# Minibinder variants against TatB

The target is the preprotein translocase subunit TatB from Actinomycetes.

Target sequence: MSGPVGGTAPPEGTAPAAGTAPVEVLDCRGQRCPLPVIKLARRLPELPVGAVLRVLADDPAAAVDIPAWCRMRGQEFVAAHDEGPGYDVRRVG

Starting binder sequence: GSNELVPLNDLANQFSSLLRRMRKRAKKEGAEERLVRLLEIAVELLSKLIERNGGDKFVTESDAREVKRRFKEAREADDLFPDKEFDD

Backbone model:
Amino acid sequence: MSGPVGGTAPPEGTAPAAGTAPVEVLDCRGQRCPLPVIKLARRLPELPVGAVLRVLADDPAAAVDIPAWCRMRGQEFVAAHDEGPGYDVRRVG
Amino acid sequence: GSNELVPLNDLANQFSSLLRRMRKRAKKEGAEERLVRLLEIAVELLSKLIERNGGDKFVTESDAREVKRRFKEAREADDLFPDKEFDD
């Protein structure tokens, strides 16, 4: 028996969270910068324009490097996701 | 073949120390664009290394040395923070 819910993805997964829904979560916890930025830079162009990629990173340098990378590369730094340690970045054309 | 594996995090630590100093200089001097170009160079080199090794946890010592050499060459070619305190 799975946890307290039915065990399949809940139907509410179609409801948007915080107005932007990431299409993918990139788990970079345990990795030091610049590795999270590298993975972000490699994965983001593979996603459709407008897609949000959530990067999980626990190196404090990511809070500086990811927004800086976004500004200089013309991508959108959306915000930290309030449901977990992460940086939401939107691919912009 | 390759002899020793080193954690990718060890290579990243060397880059992290350099980037931390670059962040301070970029803030003080308004040189954020140079920081991003350095990040882009690191991103390109390490991305190719990860693809070659098929993973992002360990790399060979030989590949780590090659990436450090190419990073130094690329930084010097673009005259990005040519202070030799960032080199061996």

Every structure and every effect on binding described here comes from computation rather than experiment.

## Round 1: V43L

V43, in the binder's second helix, rests against target V37 and I38. Predicted binding by the V43L variant resembles that of the starting design, which remains the parent, the design on which changes are made. Leucine keeps the contact with target V37 but loses I38, so its extra carbon appears to add nothing useful.

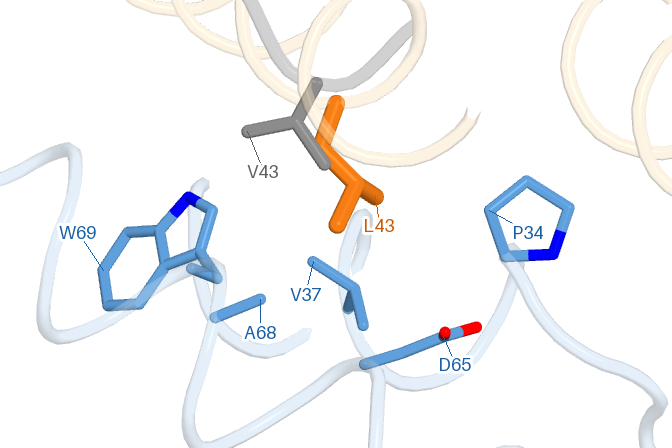
V43L near target P34, V37, D65, A68 and W69, with the old binder overlaid on the new pose (old side chain gray, new orange, target residues blue). Throughout, dashed lines are the polar contacts of just the one model drawn; the description keeps to bonds found in a majority of the models.

## Round 2: N13A

N13, in the binder's first helix, lies against target R32 and hydrogen-bonds to it. N13A greatly improves predicted binding, and the variant becomes the parent.

Alanine still touches target R32, without the hydrogen bond. Binder N9 now also leans on that arginine, while binder L19 leaves target P34. A small side chain may let the helix settle around the arginine, a fit worth more than the lost bond.

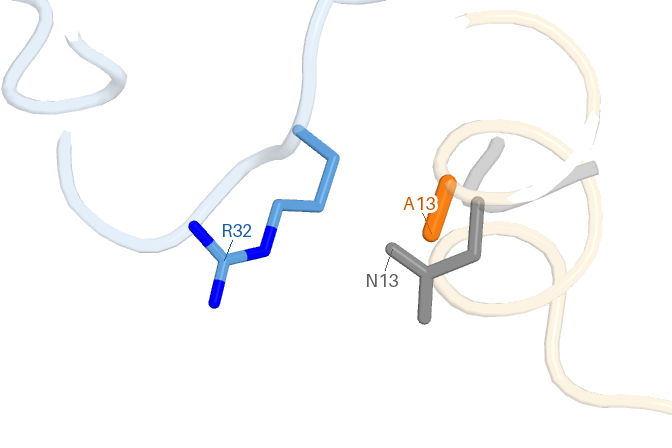
N13A beside target R32.

## Round 3: E32D

Binder E32, in the second helix, forms a salt bridge with target R71. The binder bearing E32D is predicted to engage the target about as tightly as the parent does, and is set aside. The shorter acid still reaches target R71, which may explain the tolerance, although the bridge between binder E40 and target R73 disappears.

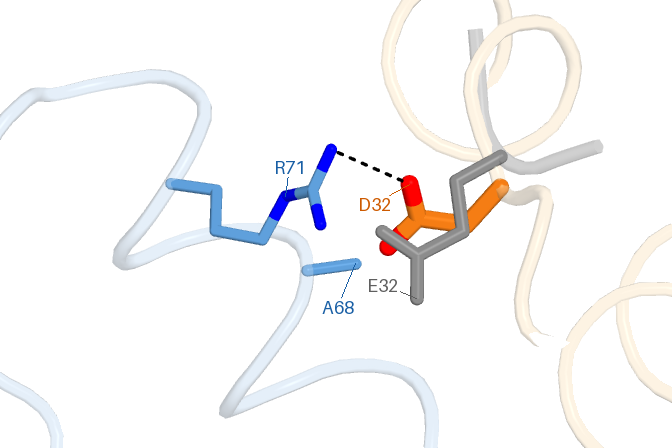
E32D with target A68 and R71.

## Round 4: V36D

One turn along the helix, binder V36 contacts target A68 and M72. What V36D does is boost predicted binding, and the change is carried forward.

Aspartate stays against target M72 and takes over the salt bridge to target R71 from binder E32. Elsewhere, binder S16 gains a hydrogen bond to target D59, and binder L39 meets target M72. Position 36 may be the better place from which to pair with the arginine.

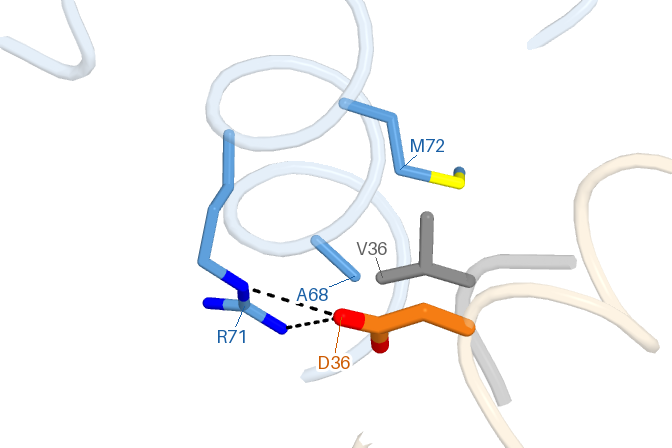
V36D among target A68, R71 and M72.

## Round 5: D36S

Serine replaces binder D36, which pairs with target R71 and touches M72. Computed binding by the D36S variant trails far behind that of the parent, so aspartate stays. Serine retains target M72 but cannot form the salt bridge, and binder I50 loses contact with target I38. The site seems to need charge, beyond mere polarity.

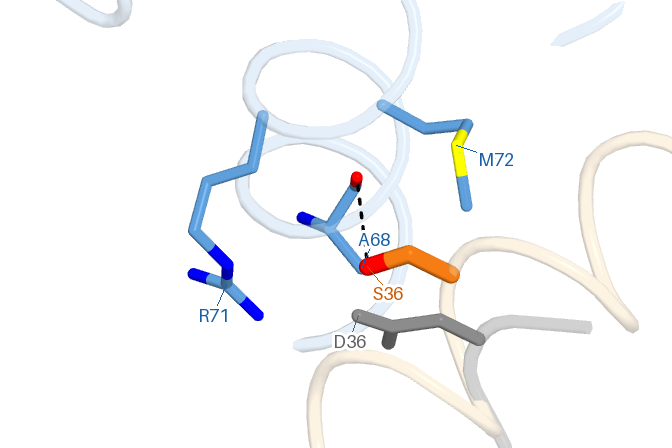
D36S among target A68, R71 and M72.

## Round 6: N9S, V43M and I50H

In the first helix, binder N9 hydrogen-bonds to the backbone of target G30 and R32 and touches Q31. In the second, binder V43 contacts target P34, V37 and I38, and binder I50 also meets target I38. Together, N9S, V43M and I50H sharply weaken predicted binding and are dropped.

No reliable bound arrangement emerges. Disruption of the nonpolar packing around target I38 is plausible, but no single change can be blamed.

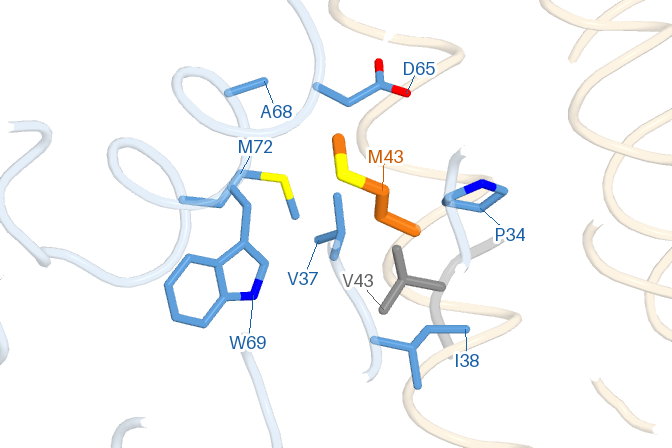
V43M with target P34, V37, I38, D65, A68, W69 and M72.

## Round 7: A13G

Binder A13 sets its methyl group against target R32. The binder bearing A13G is expected to hold the target about as tightly as the parent does, and alanine is retained. Glycine only grazes target R32 and C33, suggesting that the gain in round 2 owes more to removing asparagine than to alanine's own contact.

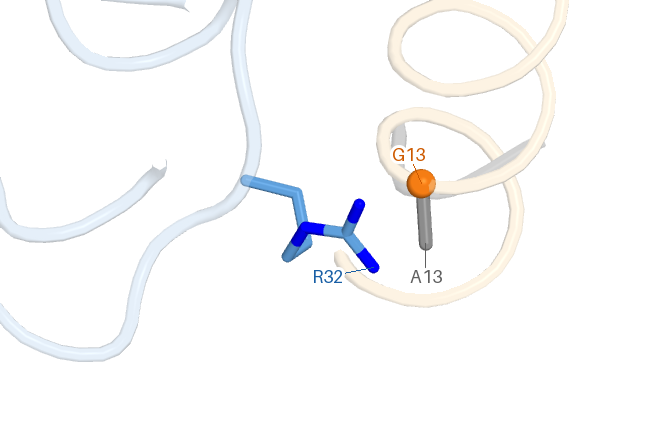
A13G beside target R32.

## Round 8: E44W

Binder E44, in the second helix, has no lasting contact with the target. E44W leaves predicted binding essentially as it was and is not kept. Tryptophan finds no stable partner either, so its large ring presumably buries little target surface.

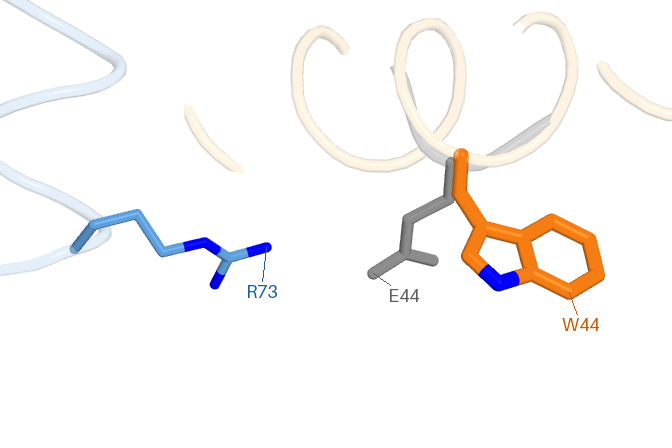
E44W with target R73.

## Round 9: S47D

Binder S47, a turn farther along, just brushes target I38. Modelled binding by the S47D variant resembles that of the parent, which stands. Aspartate lies against target I38 and forms a salt bridge and a backbone hydrogen bond with target R42. The cost of stripping water from the carboxylate may cancel what these contacts provide.

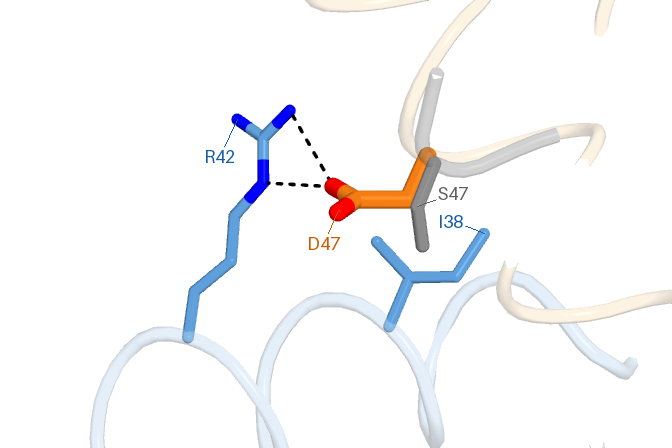
S47D with target I38 and R42.

## Round 10: S16F, A42Y and S47N

Binder S16, in the first helix, touches target C33 and hydrogen-bonds to D59. In the second, binder A42 and S47 make glancing contact with target P34 and I38, respectively. The combination of S16F, A42Y and S47N severely weakens predicted binding and is discarded.

The binder cannot be placed on the target with confidence. Aromatic rings in place of small side chains may crowd the interface, though their effects cannot be separated.

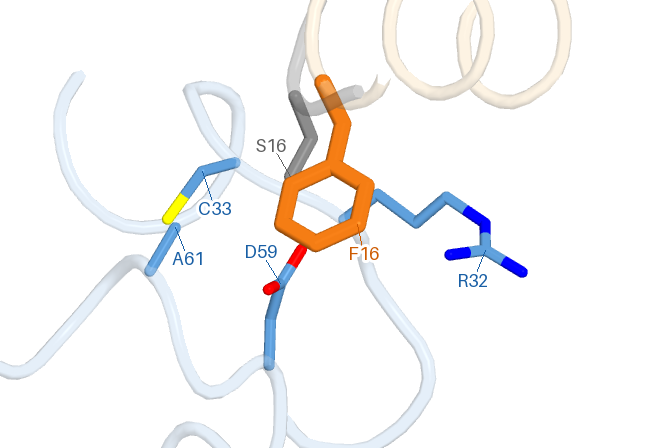
S16F with target R32, C33, D59 and A61.

## Round 11: E51K

Binder E51, in the second helix, only skims target R42. With E51K, the binder is predicted to engage the target about as tightly as the parent, which is kept. Lysine makes no persistent contact, and tolerance of the reversed charge suggests that the glutamate contributes little.

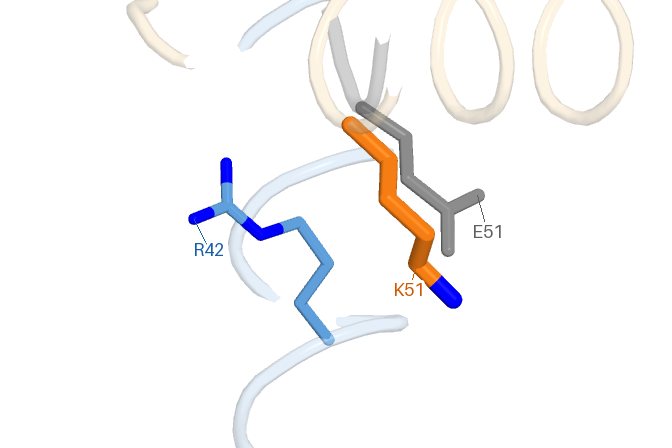
E51K with target R42.

## Round 12: L46V

Binder L46, in the second helix, sits against target P34 and I38. What L46V does, basically, is leave computed binding unchanged, so leucine stays. Valine no longer reaches target P34 but preserves the nonpolar contact with I38, which apparently suffices.

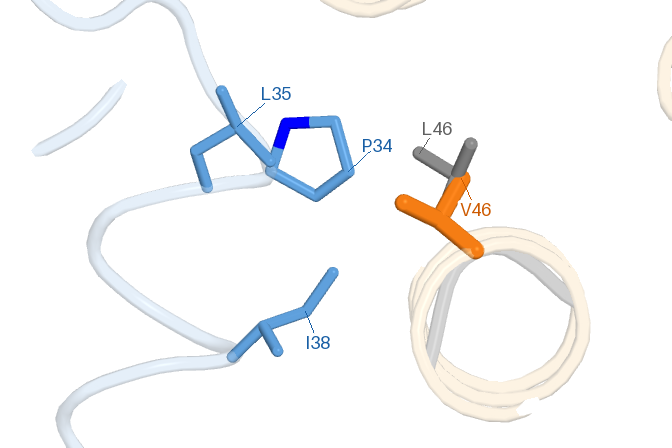
L46V near target P34, L35 and I38.

## Round 13: V43F

Binder V43 nestles among target P34, V37 and I38. Predicted binding by the V43F variant falls far short of the parent's, and the change is rejected.

The ring keeps target P34 and V37 and reaches W69 and M72, but gives up I38. Binder L39 also separates from target D65. Since leucine is tolerated here, the likely difficulty is a bulkier, rigid group that disturbs the seating of the helix.

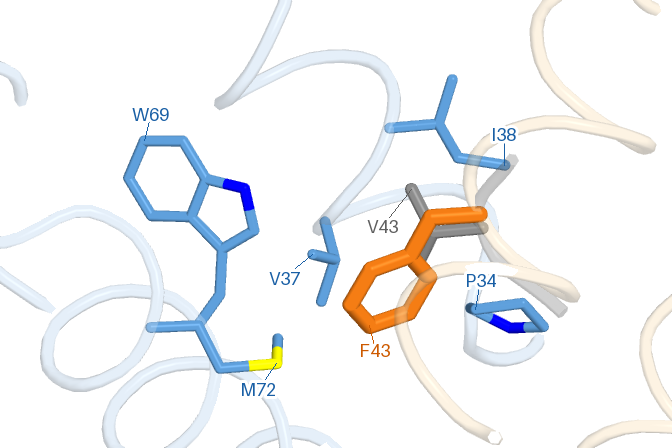
V43F among target P34, V37, I38, W69 and M72.

## Round 14: N9V

Binder N9 bonds to the backbone of target G30 and R32 and rests on Q31. N9V has no appreciable effect on predicted binding and is not adopted.

Valine lacks those bonds and merely brushes target L35, while binder A12 and A13 leave target R32. However, binder F15 and L19 gain target P34, and binder S16 switches its hydrogen bond from target D59 to the C33 backbone. The first helix seems to compensate with different contacts.

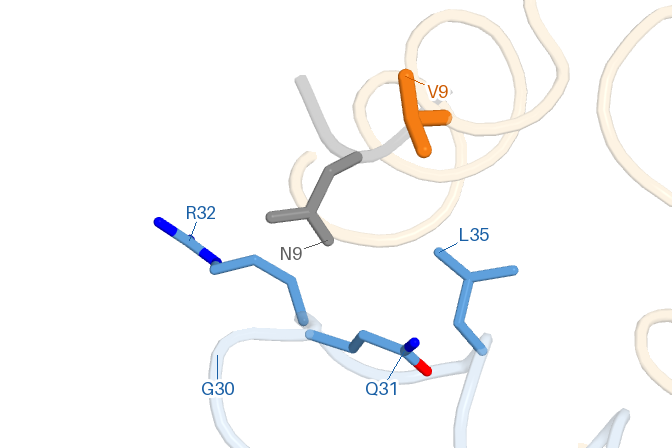
N9V near target G30, Q31, R32 and L35.

## Round 15: N9H, S16Y and R23K

Along the first helix, binder N9 holds the target's G30–R32 loop, binder S16 meets target C33 and D59, and binder R23 touches target V64 and pairs with D65. The binder bearing N9H, S16Y and R23K is predicted to engage the target much less tightly than the parent, which stays.

Lysine preserves the salt bridge, but histidine has no stable partner, and tyrosine lies on target R32 and C33 without bonding to D59. Binder A12 and A13 lose target R32, and the second helix rearranges its contacts. Crowding at position 16 would fit round 10, though neither round isolates it.

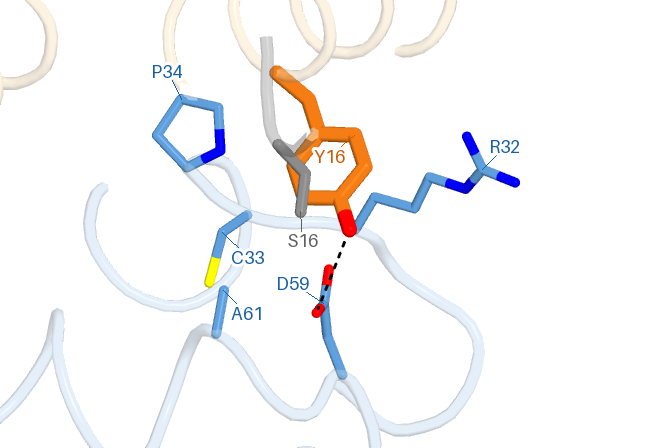
S16Y with target R32, C33, P34, D59 and A61.

## Round 16: S16Q, D36E and V43L

Binder S16 bonds to target D59, binder D36 pairs with target R71, and binder V43 contacts target P34, V37 and I38. What S16Q, D36E and V43L do together is greatly reduce predicted binding, and none is kept.

Glutamine touches target C33 and A61 without the D59 bond, glutamate loses target R71 and scarcely reaches M72, and leucine retains target V37 and I38. Binder S47 and E51 gain polar contacts with target R42. V43L alone is neutral in an earlier parent, so the losses at positions 16 and 36 are the likelier causes.

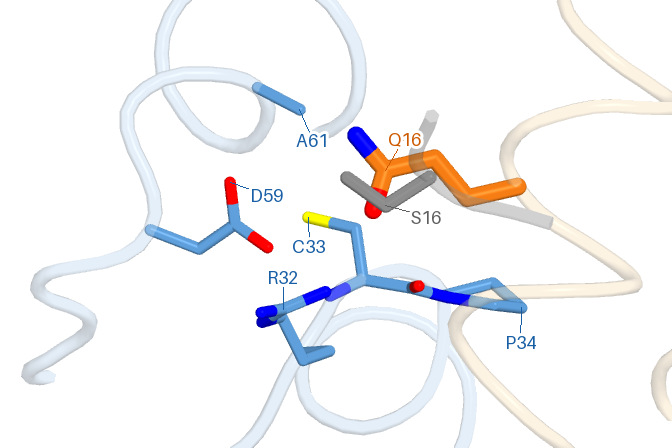
S16Q with target R32, C33, P34, D59 and A61.

## Round 17: E40M

Binder E40, in the second helix, touches target M72 and forms a salt bridge with R73. Predicted binding by the E40M variant surpasses that of the parent, which it replaces.

Methionine lies against target W69, M72 and R73. Binder S47 gains a hydrogen bond to target R42, while binder L39 leaves target M72. A flexible nonpolar chain probably suits this aromatic and aliphatic surface better than a carboxylate does.

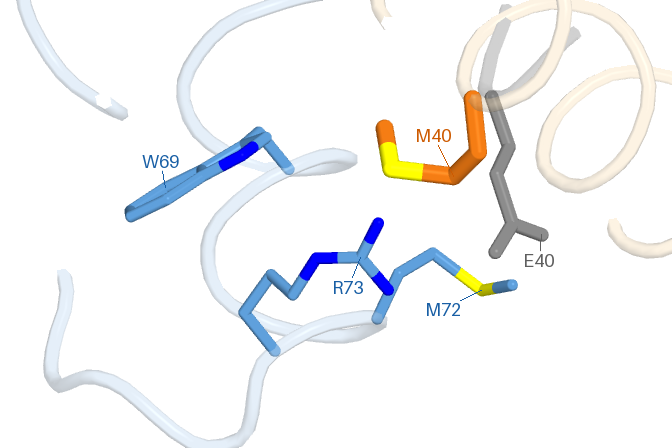
E40M with target W69, M72 and R73.

## Round 18: E51D, F58Y and D79P

Binder E51 grazes target R42, while binder F58, in a strand, and D79, in a loop, have no regular target partners. Jointly, E51D, F58Y and D79P improve predicted binding, and all are carried forward.

Aspartate forms a salt bridge with target R42, and the other two positions remain without stable contacts. The bridge is the visible explanation, but effects on the binder's own fold could also contribute.

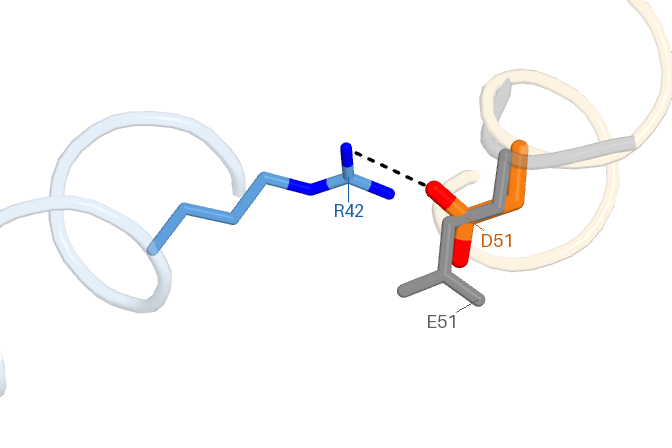
E51D with target R42.

## Round 19: A12L, A13Q and D36E

In the first helix, binder A12 touches target R32 and L35, and binder A13 touches target R32. Binder D36 meets target R71 and M72. The binder bearing A12L, A13Q and D36E is predicted to engage the target less tightly than the parent does, and is set aside.

Leucine keeps only target L35, and glutamine finds no lasting partner. Binder L8 loses target L35 and binder N9 loses target G30 and Q31, although the helix gains contacts at target C33 and P34. Glutamate touches target A68 and retains the R71 bridge, so added bulk at positions 12 and 13 is a plausible but unproven cause.

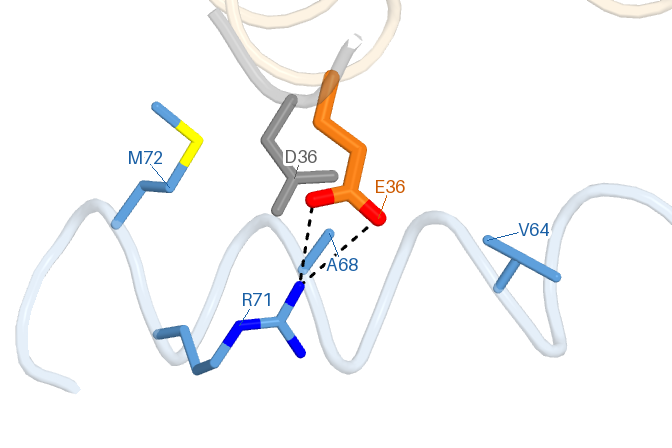
D36E with target V64, A68, R71 and M72.

## The final design

The best design is the round 18 variant, carrying N13A, V36D, E40M, E51D, F58Y and D79P. Its predicted binding far exceeds that of the starting design, and its interface is modelled with confidence.

Final binder sequence: GSNELVPLNDLAAQFSSLLRRMRKRAKKEGAEERLDRLLMIAVELLSKLIDRNGGDKYVTESDAREVKRRFKEAREADPLFPDKEFDD

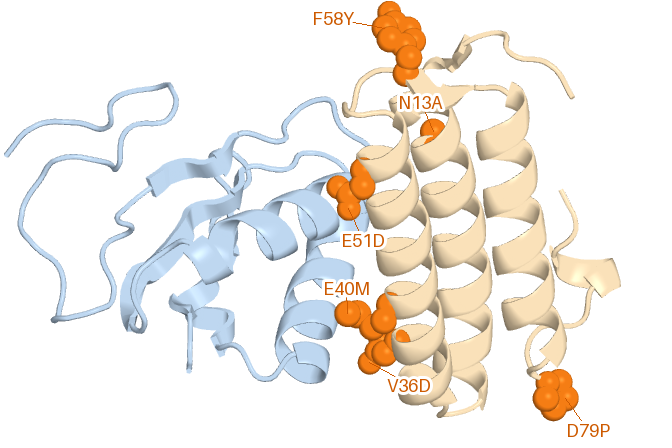
The final complex, with the target pale blue, the binder pale orange and side chains that differ from the start as orange spheres.

## What TatB wants from a binder

Along the binder's first helix, the predictions favor alanine or glycine at position 13, beside target R32. The best design also keeps A12 against target L35, S16 bonded to target D59 and R23 paired with target D65, though none is varied alone. The bonds from binder N9 to the target backbone appear replaceable.

Along the second helix, they favor aspartate at 36 for target R71, methionine at 40 for target W69, M72 and R73, and valine or leucine at 43 and 46 for the nonpolar patch of target P34, V37 and I38. Aspartate at 51 may help through target R42.

The predictions disfavor asparagine at binder position 13, serine at 36 and phenylalanine at 43, as well as every tested combination that enlarges binder S16 or lengthens D36. Overall, they reward side chains whose size and polarity match the local surface more consistently than they reward added polar bonds.